The target is a DUF1257 domain-containing protein from Microcystis aeruginosa. Its binding site combines an exposed β-strand with a neighbouring helical surface, and the starting design is a 93-residue minibinder. All structures and outcomes here are computational predictions, untested by experiment.

Target sequence: MQNKRGGGGHFSVLRTKITDPEILVKSLQDLGIIVKREANVRGSNGQRVRVDIVAVLEGDYDLGWIRNTDGSFDLIVDILGVAKKHSQTELINSINAKYAVNKTLKEIKERGLN

Starting binder sequence: MPRAKRYYLVIRQEPDRVEVTVEDDRGNRLSAAFPADAGLSDALLEAGIDEARTDISDYDDEDLEAVLRLLLGDRYREPLEFVKAARAALARA

Here is the predicted structure of the unmutated complex.
Amino acid sequence: MQNKRGGGGHFSVLRTKITDPEILVKSLQDLGIIVKREANVRGSNGQRVRVDIVAVLEGDYDLGWIRNTDGSFDLIVDILGVAKKHSQTELINSINAKYAVNKTLKEIKERGLN
Amino acid sequence: MPRAKRYYLVIRQEPDRVEVTVEDDRGNRLSAAFPADAGLSDALLEAGIDEARTDISDYDDEDLEAVLRLLLGDRYREPLEFVKAARAALARA
């Protein structure tokens, strides 16, 4: 089995409620972020973790998402790098906000009802 | 680099409390519970994040503070002191 738990080295694994990878990808693309699928997220010290979705960022850090057996996604990130540079705190929040909006819009469209 | 144990910080948000755990790589754990409003920041909770696991093996105290302040927001100080003490205790074990 591939590495499903994410994180070694300096990675943080944040359990999310994201369950729809296509909504996640759309949300990243809406923010102008390059997305790779089934690729490695790069971490500190050259460590790499295979994940389902990568947000390719300009810094030394990627964001990664890997699906758990329960269908939810974990966010894989070098949280120390985020905390020290403050440059990506707003980005993580923006991604989650965009995901929530896109999920709501998709659910409204698919129900076609009340 | 000297061979060293690995240490992990686990923050688990529950409706009525937050559980903060420090684990080593040999299965030892130390945990404490704090009021729910001393847990994960409102931004993370609104994003639906209820658990964070972080490798803190190479963190100094400044690193721990920066990360806990980011994850927990303004009420990070009591959890921070627990994490420092817990990692130190596990290092002596």

The binder's fourth strand pairs with the target's strand through backbone hydrogen bonds to V13 and R15. Its second helix rests on target I79, L80, V82, A83 and T89, while its first helix touches target N96. Each mutant is made from, and compared with, the best design so far, called the template. Substitutions always refer to the binder.

In R53->K/D63->F, the strand arginine being replaced bonds to the backbone of target V13, and the helix aspartate touches target L80 and forms a salt bridge with K84. Predicted affinity decreases. No reliable binding mode emerges, so the cause is uncertain, although phenylalanine cannot replace an ionic partner for lysine.

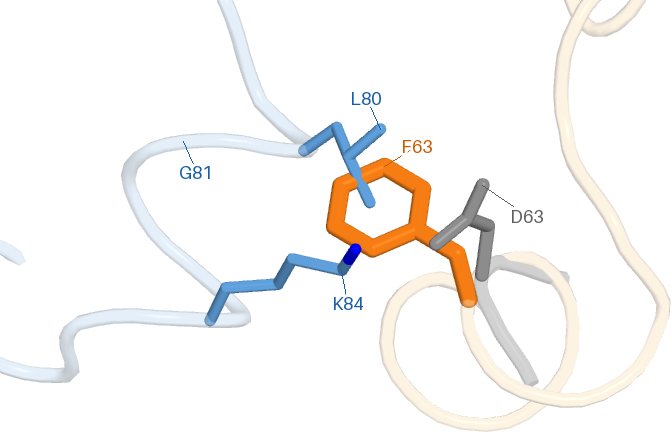
D63->F, overlaid on the template's pose near target L80 and K84, with the old side chain gray, the new one orange and target residues blue. Only one of the repeated predictions is pictured each time, with dashes for its possible hydrogen bonds; only those that persist from model to model count as bonds in the text.

D50->T/T54->I alters two strand residues: D50 bonds to the backbone of target R15 and pairs with the charges of R15 and K17, while T54 hydrogen-bonds to target S12. Predicted affinity is about the same. T50 only grazes R15, but I54 packs against both S12 and target I79, so added nonpolar contact may offset the lost polar bonds.

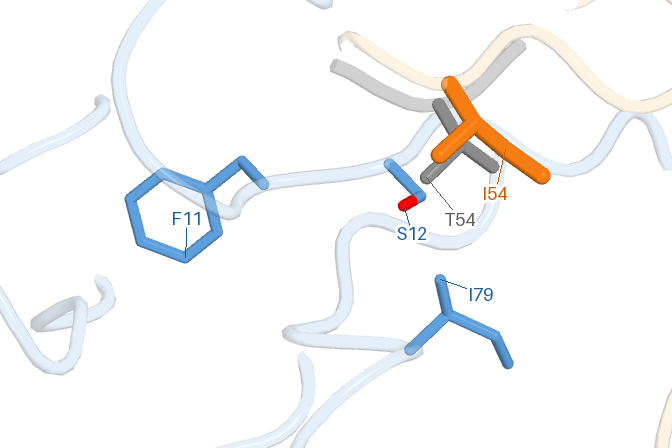
T54->I beside target F11, S12 and I79.

E51->L/T54->F/D55->S removes a glutamate that holds target R15 by backbone bond, packing and salt bridge, along with the threonine at target S12 and an aspartate against G9. The combination is expected to hurt. The complex cannot be placed with confidence; two oily side chains may be poor replacements along this polar edge.

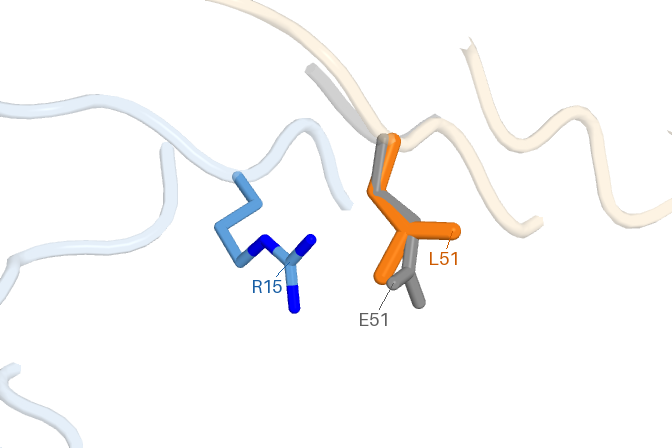
E51->L next to target R15.

Binder loop residue I49 lies against target L14, R15 and T16. I49->M/R53->Y/D55->F replaces it along with the strand residues that meet target V13 and G9, and predicted affinity falls. Y53 keeps the backbone bond and packs on V13, but M49 retains only L14, and binder D50 loses its backbone bond and salt bridge to R15. This end of the strand pairing appears to loosen.

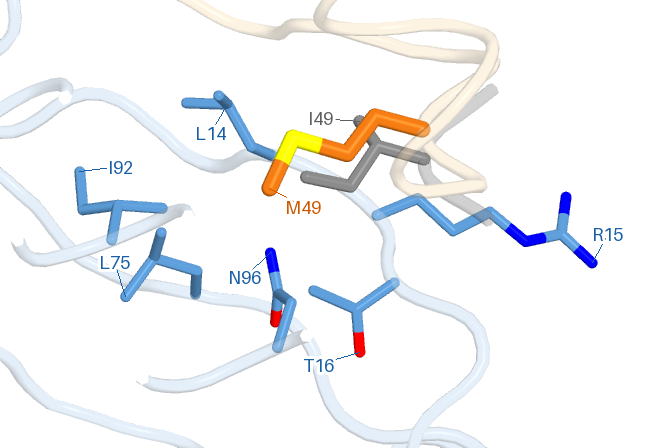
I49->M among target L14, R15, T16 and I92.

R6->M/T54->K/L71->I changes a loop arginine that skims target G9, the threonine at target S12, and a helix leucine resting on target I79. A large drop in predicted affinity follows, and the binder finds no convincing position. One possibility is that a charged lysine fits badly so near the nonpolar I79.

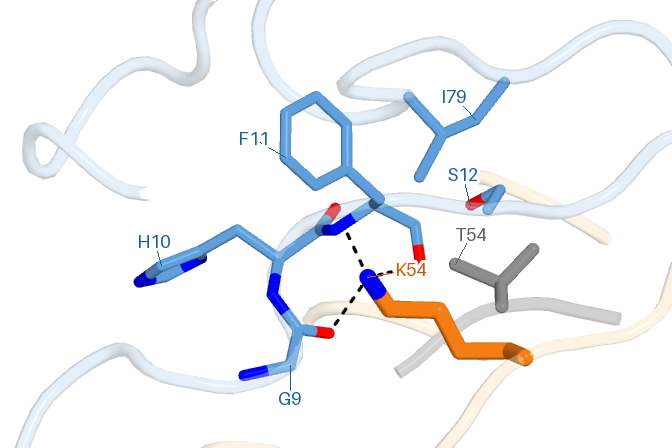
T54->K near target H10, S12 and I79.

G48->N/A52->N/T54->K pairs the same lysine with changes to a glycine lightly touching target R15 to K17 and an alanine lightly touching target V13 and L14. This is expected to hurt badly. Again the placement is unreliable. The shared lysine is a suspect, but it is never tested alone, and asparagine is also a poor strand former.

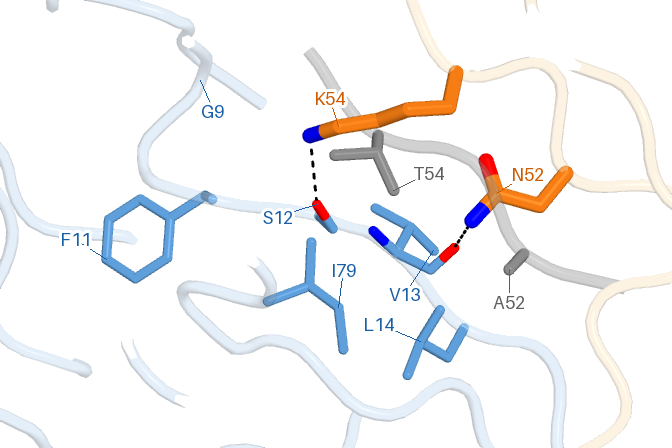
T54->K and A52->N opposite target S12, V13, L14 and I79.

Neither residue replaced in A32->G/L40->M, one in the third strand and one in a loop, makes lasting contact with the target. Predicted affinity hardly moves. The new residues also stay clear, and although binder D50 loses its backbone bond to target R15, the interface seems to tolerate this.

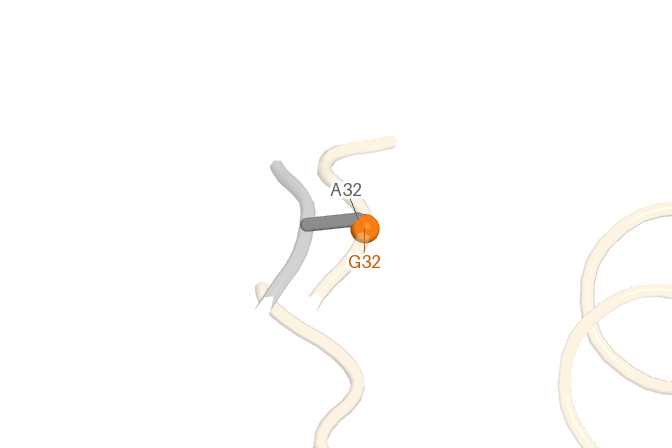
A32->G, with no target residue close enough to draw.

G48->R/D50->Y replaces the glycine skirting target R15 to K17 and the aspartate that attracts both of those basic residues. It is expected neither to help nor to hurt. R48 adds a backbone bond to K17, both new residues pack against that lysine, and Y50 keeps the backbone bond to R15. These gains plausibly balance the lost salt bridges, including that of binder E51.

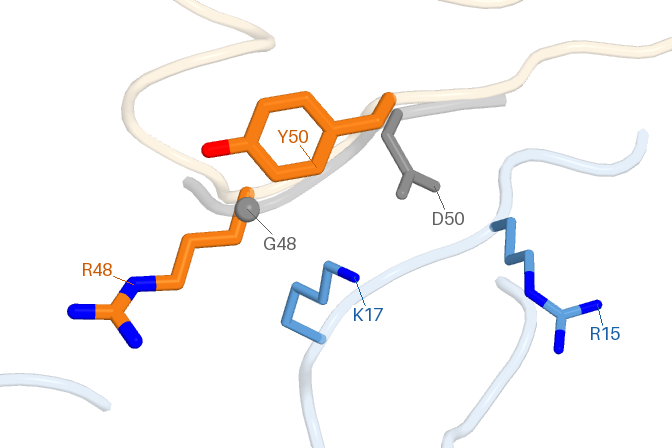
D50->Y and G48->R beside target R15 and K17.

In A43->R/D58->N, the original alanine of the first helix barely reaches target N93, and the loop aspartate hydrogen-bonds to target H10. Predicted affinity stays roughly level. R43 only brushes target T89, E90 and N93, while N58 makes no persistent contact, suggesting that the H10 bond contributes little.

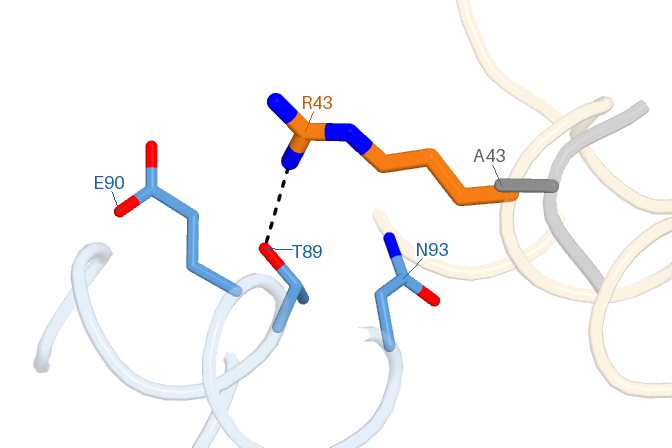
A43->R facing target T89, E90 and N93.

I49->L/T54->A/D63->E makes modest chemical changes to the residues contacting target L14 to T16, S12, and L80 and K84, respectively. Together they lower predicted affinity. With no dependable model of the complex, the cause stays open, but preserving hydrophobicity at 49 and charge at 63 is not enough in this combination.

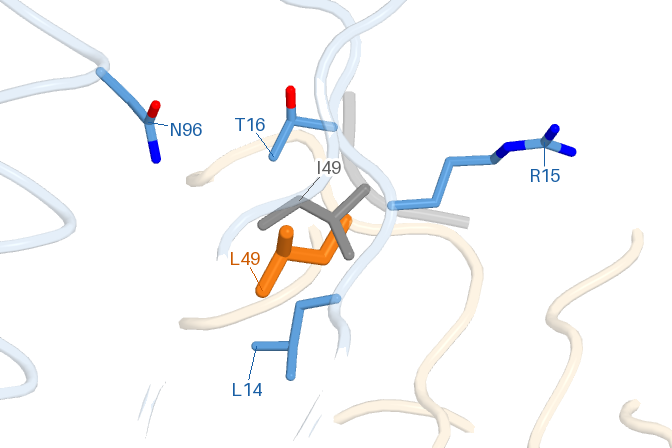
I49->L near target L14, R15 and T16.

R53->I/T54->H changes adjacent strand residues that bond to target V13 and S12. Predicted affinity decreases sharply, and no well-defined complex forms in the model. Isoleucine could still supply a backbone bond, so side-chain fit is the likelier problem, perhaps that of the larger, polar histidine near target I79.

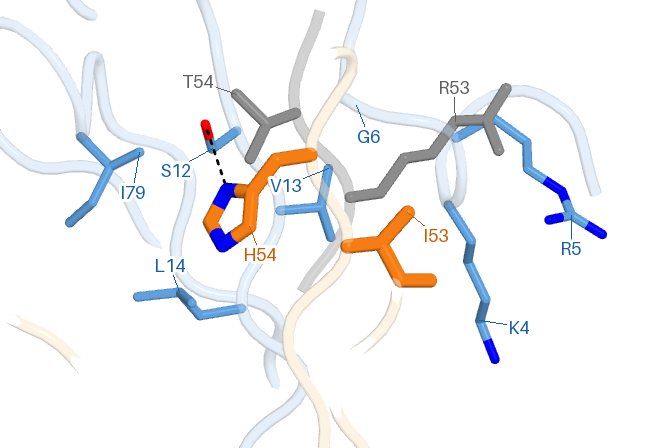
T54->H and R53->I near target S12, V13 and I79.

A43->F/E46->R acts on the first helix, where the alanine just reaches target N93 and the glutamate has no stable partner. Predicted affinity increases greatly, and this mutant becomes the template. F43 packs against target I79, T89 and I92. R46 forms a salt bridge with target E90, packs on N93 and hydrogen-bonds to N96 through a backbone group, while binder A47 gains a bond to N93. The ring probably covers nonpolar surface that alanine left open, and the charge reversal suits the acidic E90, though their shares cannot be separated.

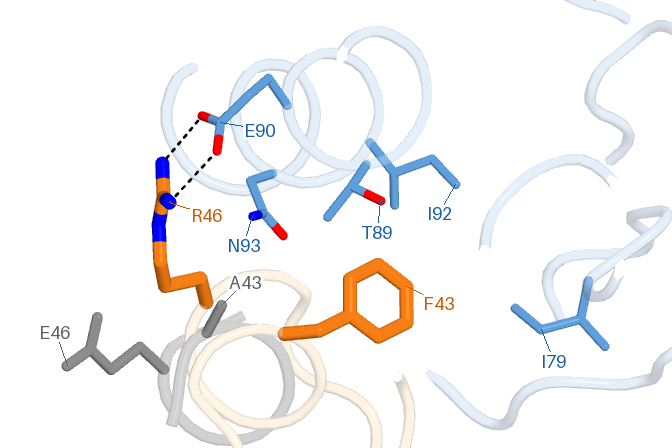
A43->F and E46->R near target I79, T89, E90, I92 and N93, with the earlier binder overlaid on the mutant's pose.

On this template, E51->H/Y59->A replaces the glutamate lying along target R15 and a loop tyrosine packed on target L80. The pair is expected to hurt severely. H51 keeps only the backbone bond, A59 leaves L80, and binder R46 loses its contacts with target E90, N93 and N96. Removing two packing contacts may shift the whole binder.

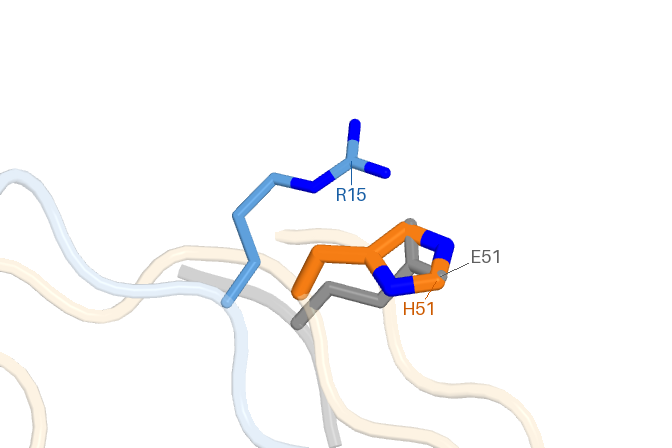
E51->H beside target R15.

F43->M/E51->P/D55->S exchanges the ring on target I79, T89 and I92, the glutamate paired with target R15, and an aspartate now without a steady contact. Predicted affinity falls steeply. The binding mode is unresolved, but proline lacks an amide hydrogen and would be likely to disrupt strand pairing, whatever the methionine does.

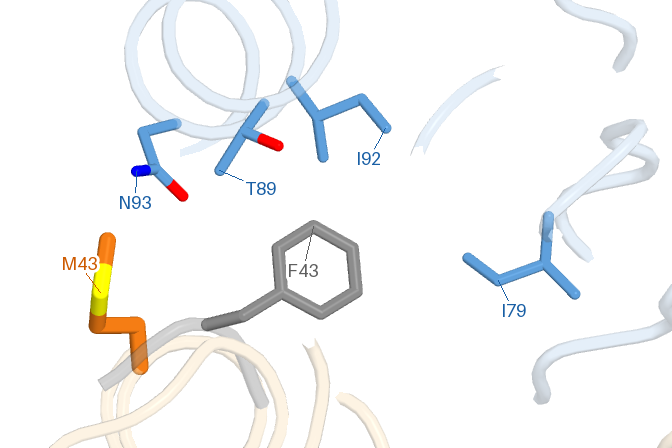
F43->M near target I79, T89, I92 and N93.

G48->Y/D63->I replaces the loop glycine at the margin of the site and the aspartate that now bridges to target K4 and K84 while touching L80. The result is a much lower predicted affinity. Y48 gains no firm contact, I63 keeps only L80, and binder Y59 slips off that leucine. Binder R46 also loses its bond to target N96. Lost charge pairing and disturbed packing may both contribute.

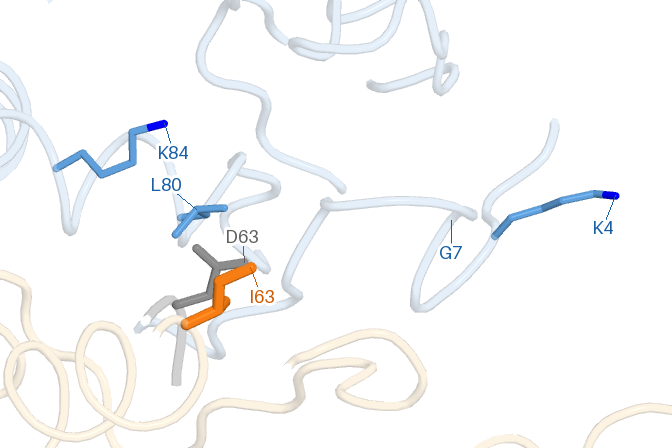
D63->I near target K4, L80 and K84.

F43->Y/E51->G adds a hydroxyl to the ring on target I79, T89 and I92 and removes the side chain along target R15. Predicted affinity decreases markedly. Y43 touches T89 and N93 but no longer I79 or I92, G51 retains only its backbone bond, and binder R46 loses its partners. The hydroxyl may be unwelcome in the nonpolar patch, although glycine may also weaken the strand.

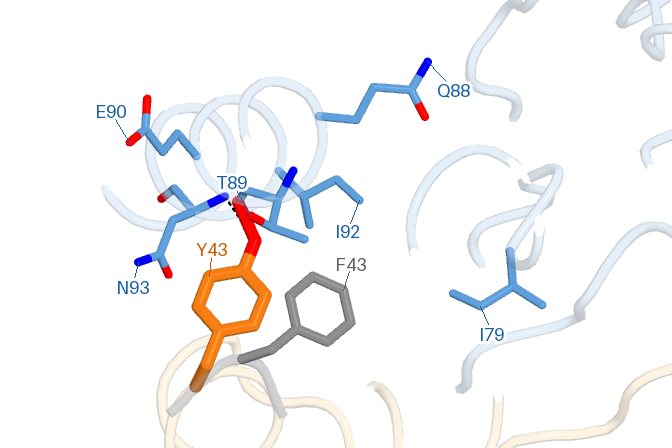
F43->Y among target I79, T89, I92 and N93.

R46->I/D50->K removes two salt-bridging residues, the arginine at target E90, N93 and N96 and the aspartate at target R15. This is expected to do considerable harm. I46 keeps only packing on N93, while K50 keeps its backbone bond and lies against target K17. Since position 50 accepted neutral residues earlier, losing the arginine is a likely cause, though placing lysine among positive charges could also matter.

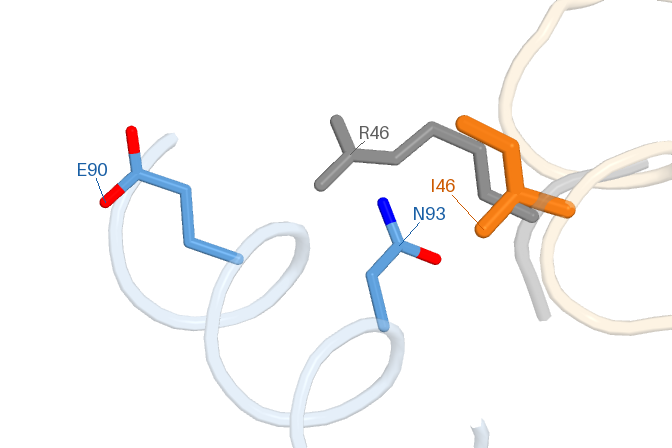
R46->I facing target E90 and N93.

Y8->R/T54->I/A66->L changes a first-strand tyrosine with no regular target contact, the threonine touching target S12 and I79, and a second-helix alanine grazing target L80 and A83. Predicted affinity increases, and the mutant becomes the template. I54 packs on I79, L66 packs on target K84, and R8 remains out of contact. Binder L70 and L71 gain contacts with target T89 and I79, while D63 loses its K84 salt bridge. Fuller nonpolar packing probably explains the gain, but T54->I brought no net benefit in its earlier pairing and cannot take the credit alone.

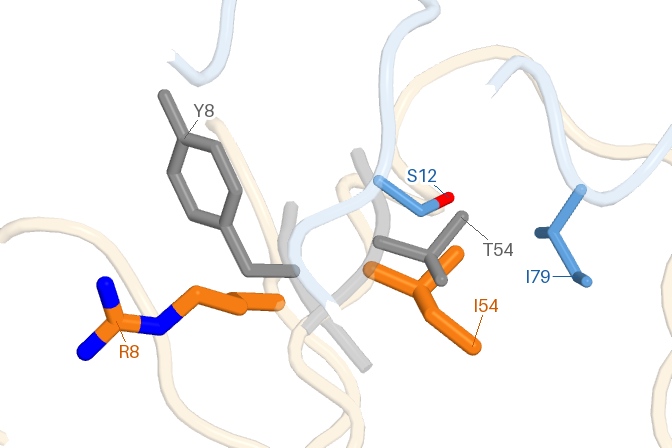
T54->I and Y8->R, with target S12 and I79.

This mutant is the best design overall. It carries Y8->R/A43->F/E46->R/T54->I/A66->L, with a confidently modelled interface and a predicted affinity far above that of the starting design.

Final binder sequence: MPRAKRYRLVIRQEPDRVEVTVEDDRGNRLSAAFPADAGLSDFLLRAGIDEARIDISDYDDEDLELVLRLLLGDRYREPLEFVKAARAALARA

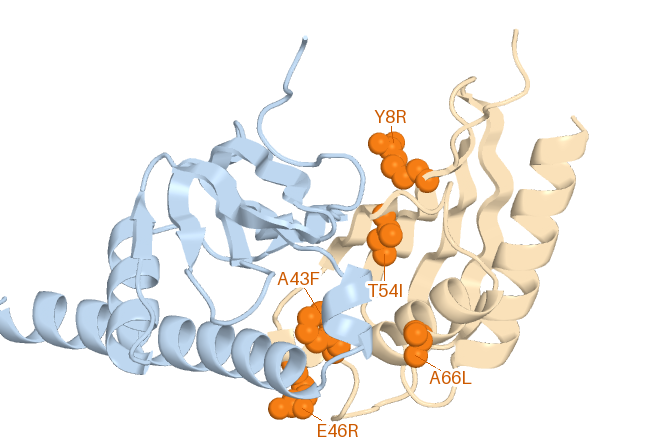
The final complex, with the target pale blue, the binder pale orange and side chains that differ from the start as orange spheres.

The predictions favor a binder that pairs with the target's strand and covers the adjoining helical surface. Binder D50, E51 and R53 supply backbone bonds to target R15 and V13, with I49 against L14. Position 50 tolerates neutral side chains, whereas every mutant altering 49, 51 or 53 fares worse, always alongside other substitutions.

On the helical surface, the models prefer phenylalanine at binder position 43 against target T89 and I92, and arginine at 46 opposite target E90. Aliphatic residues at 54, 67, 70 and 71 gather around target I79, leucine at 66 meets target K84, and Y59 and D63 rest on target L80. The aspartate is best retained, even though its K84 salt bridge appears dispensable.

The substitutions to avoid, judging from combined mutants, are proline or glycine at 51, lysine, histidine, phenylalanine or alanine at 54, tyrosine or methionine at 43, and those that remove the ring at 59 or the positive charge at 46.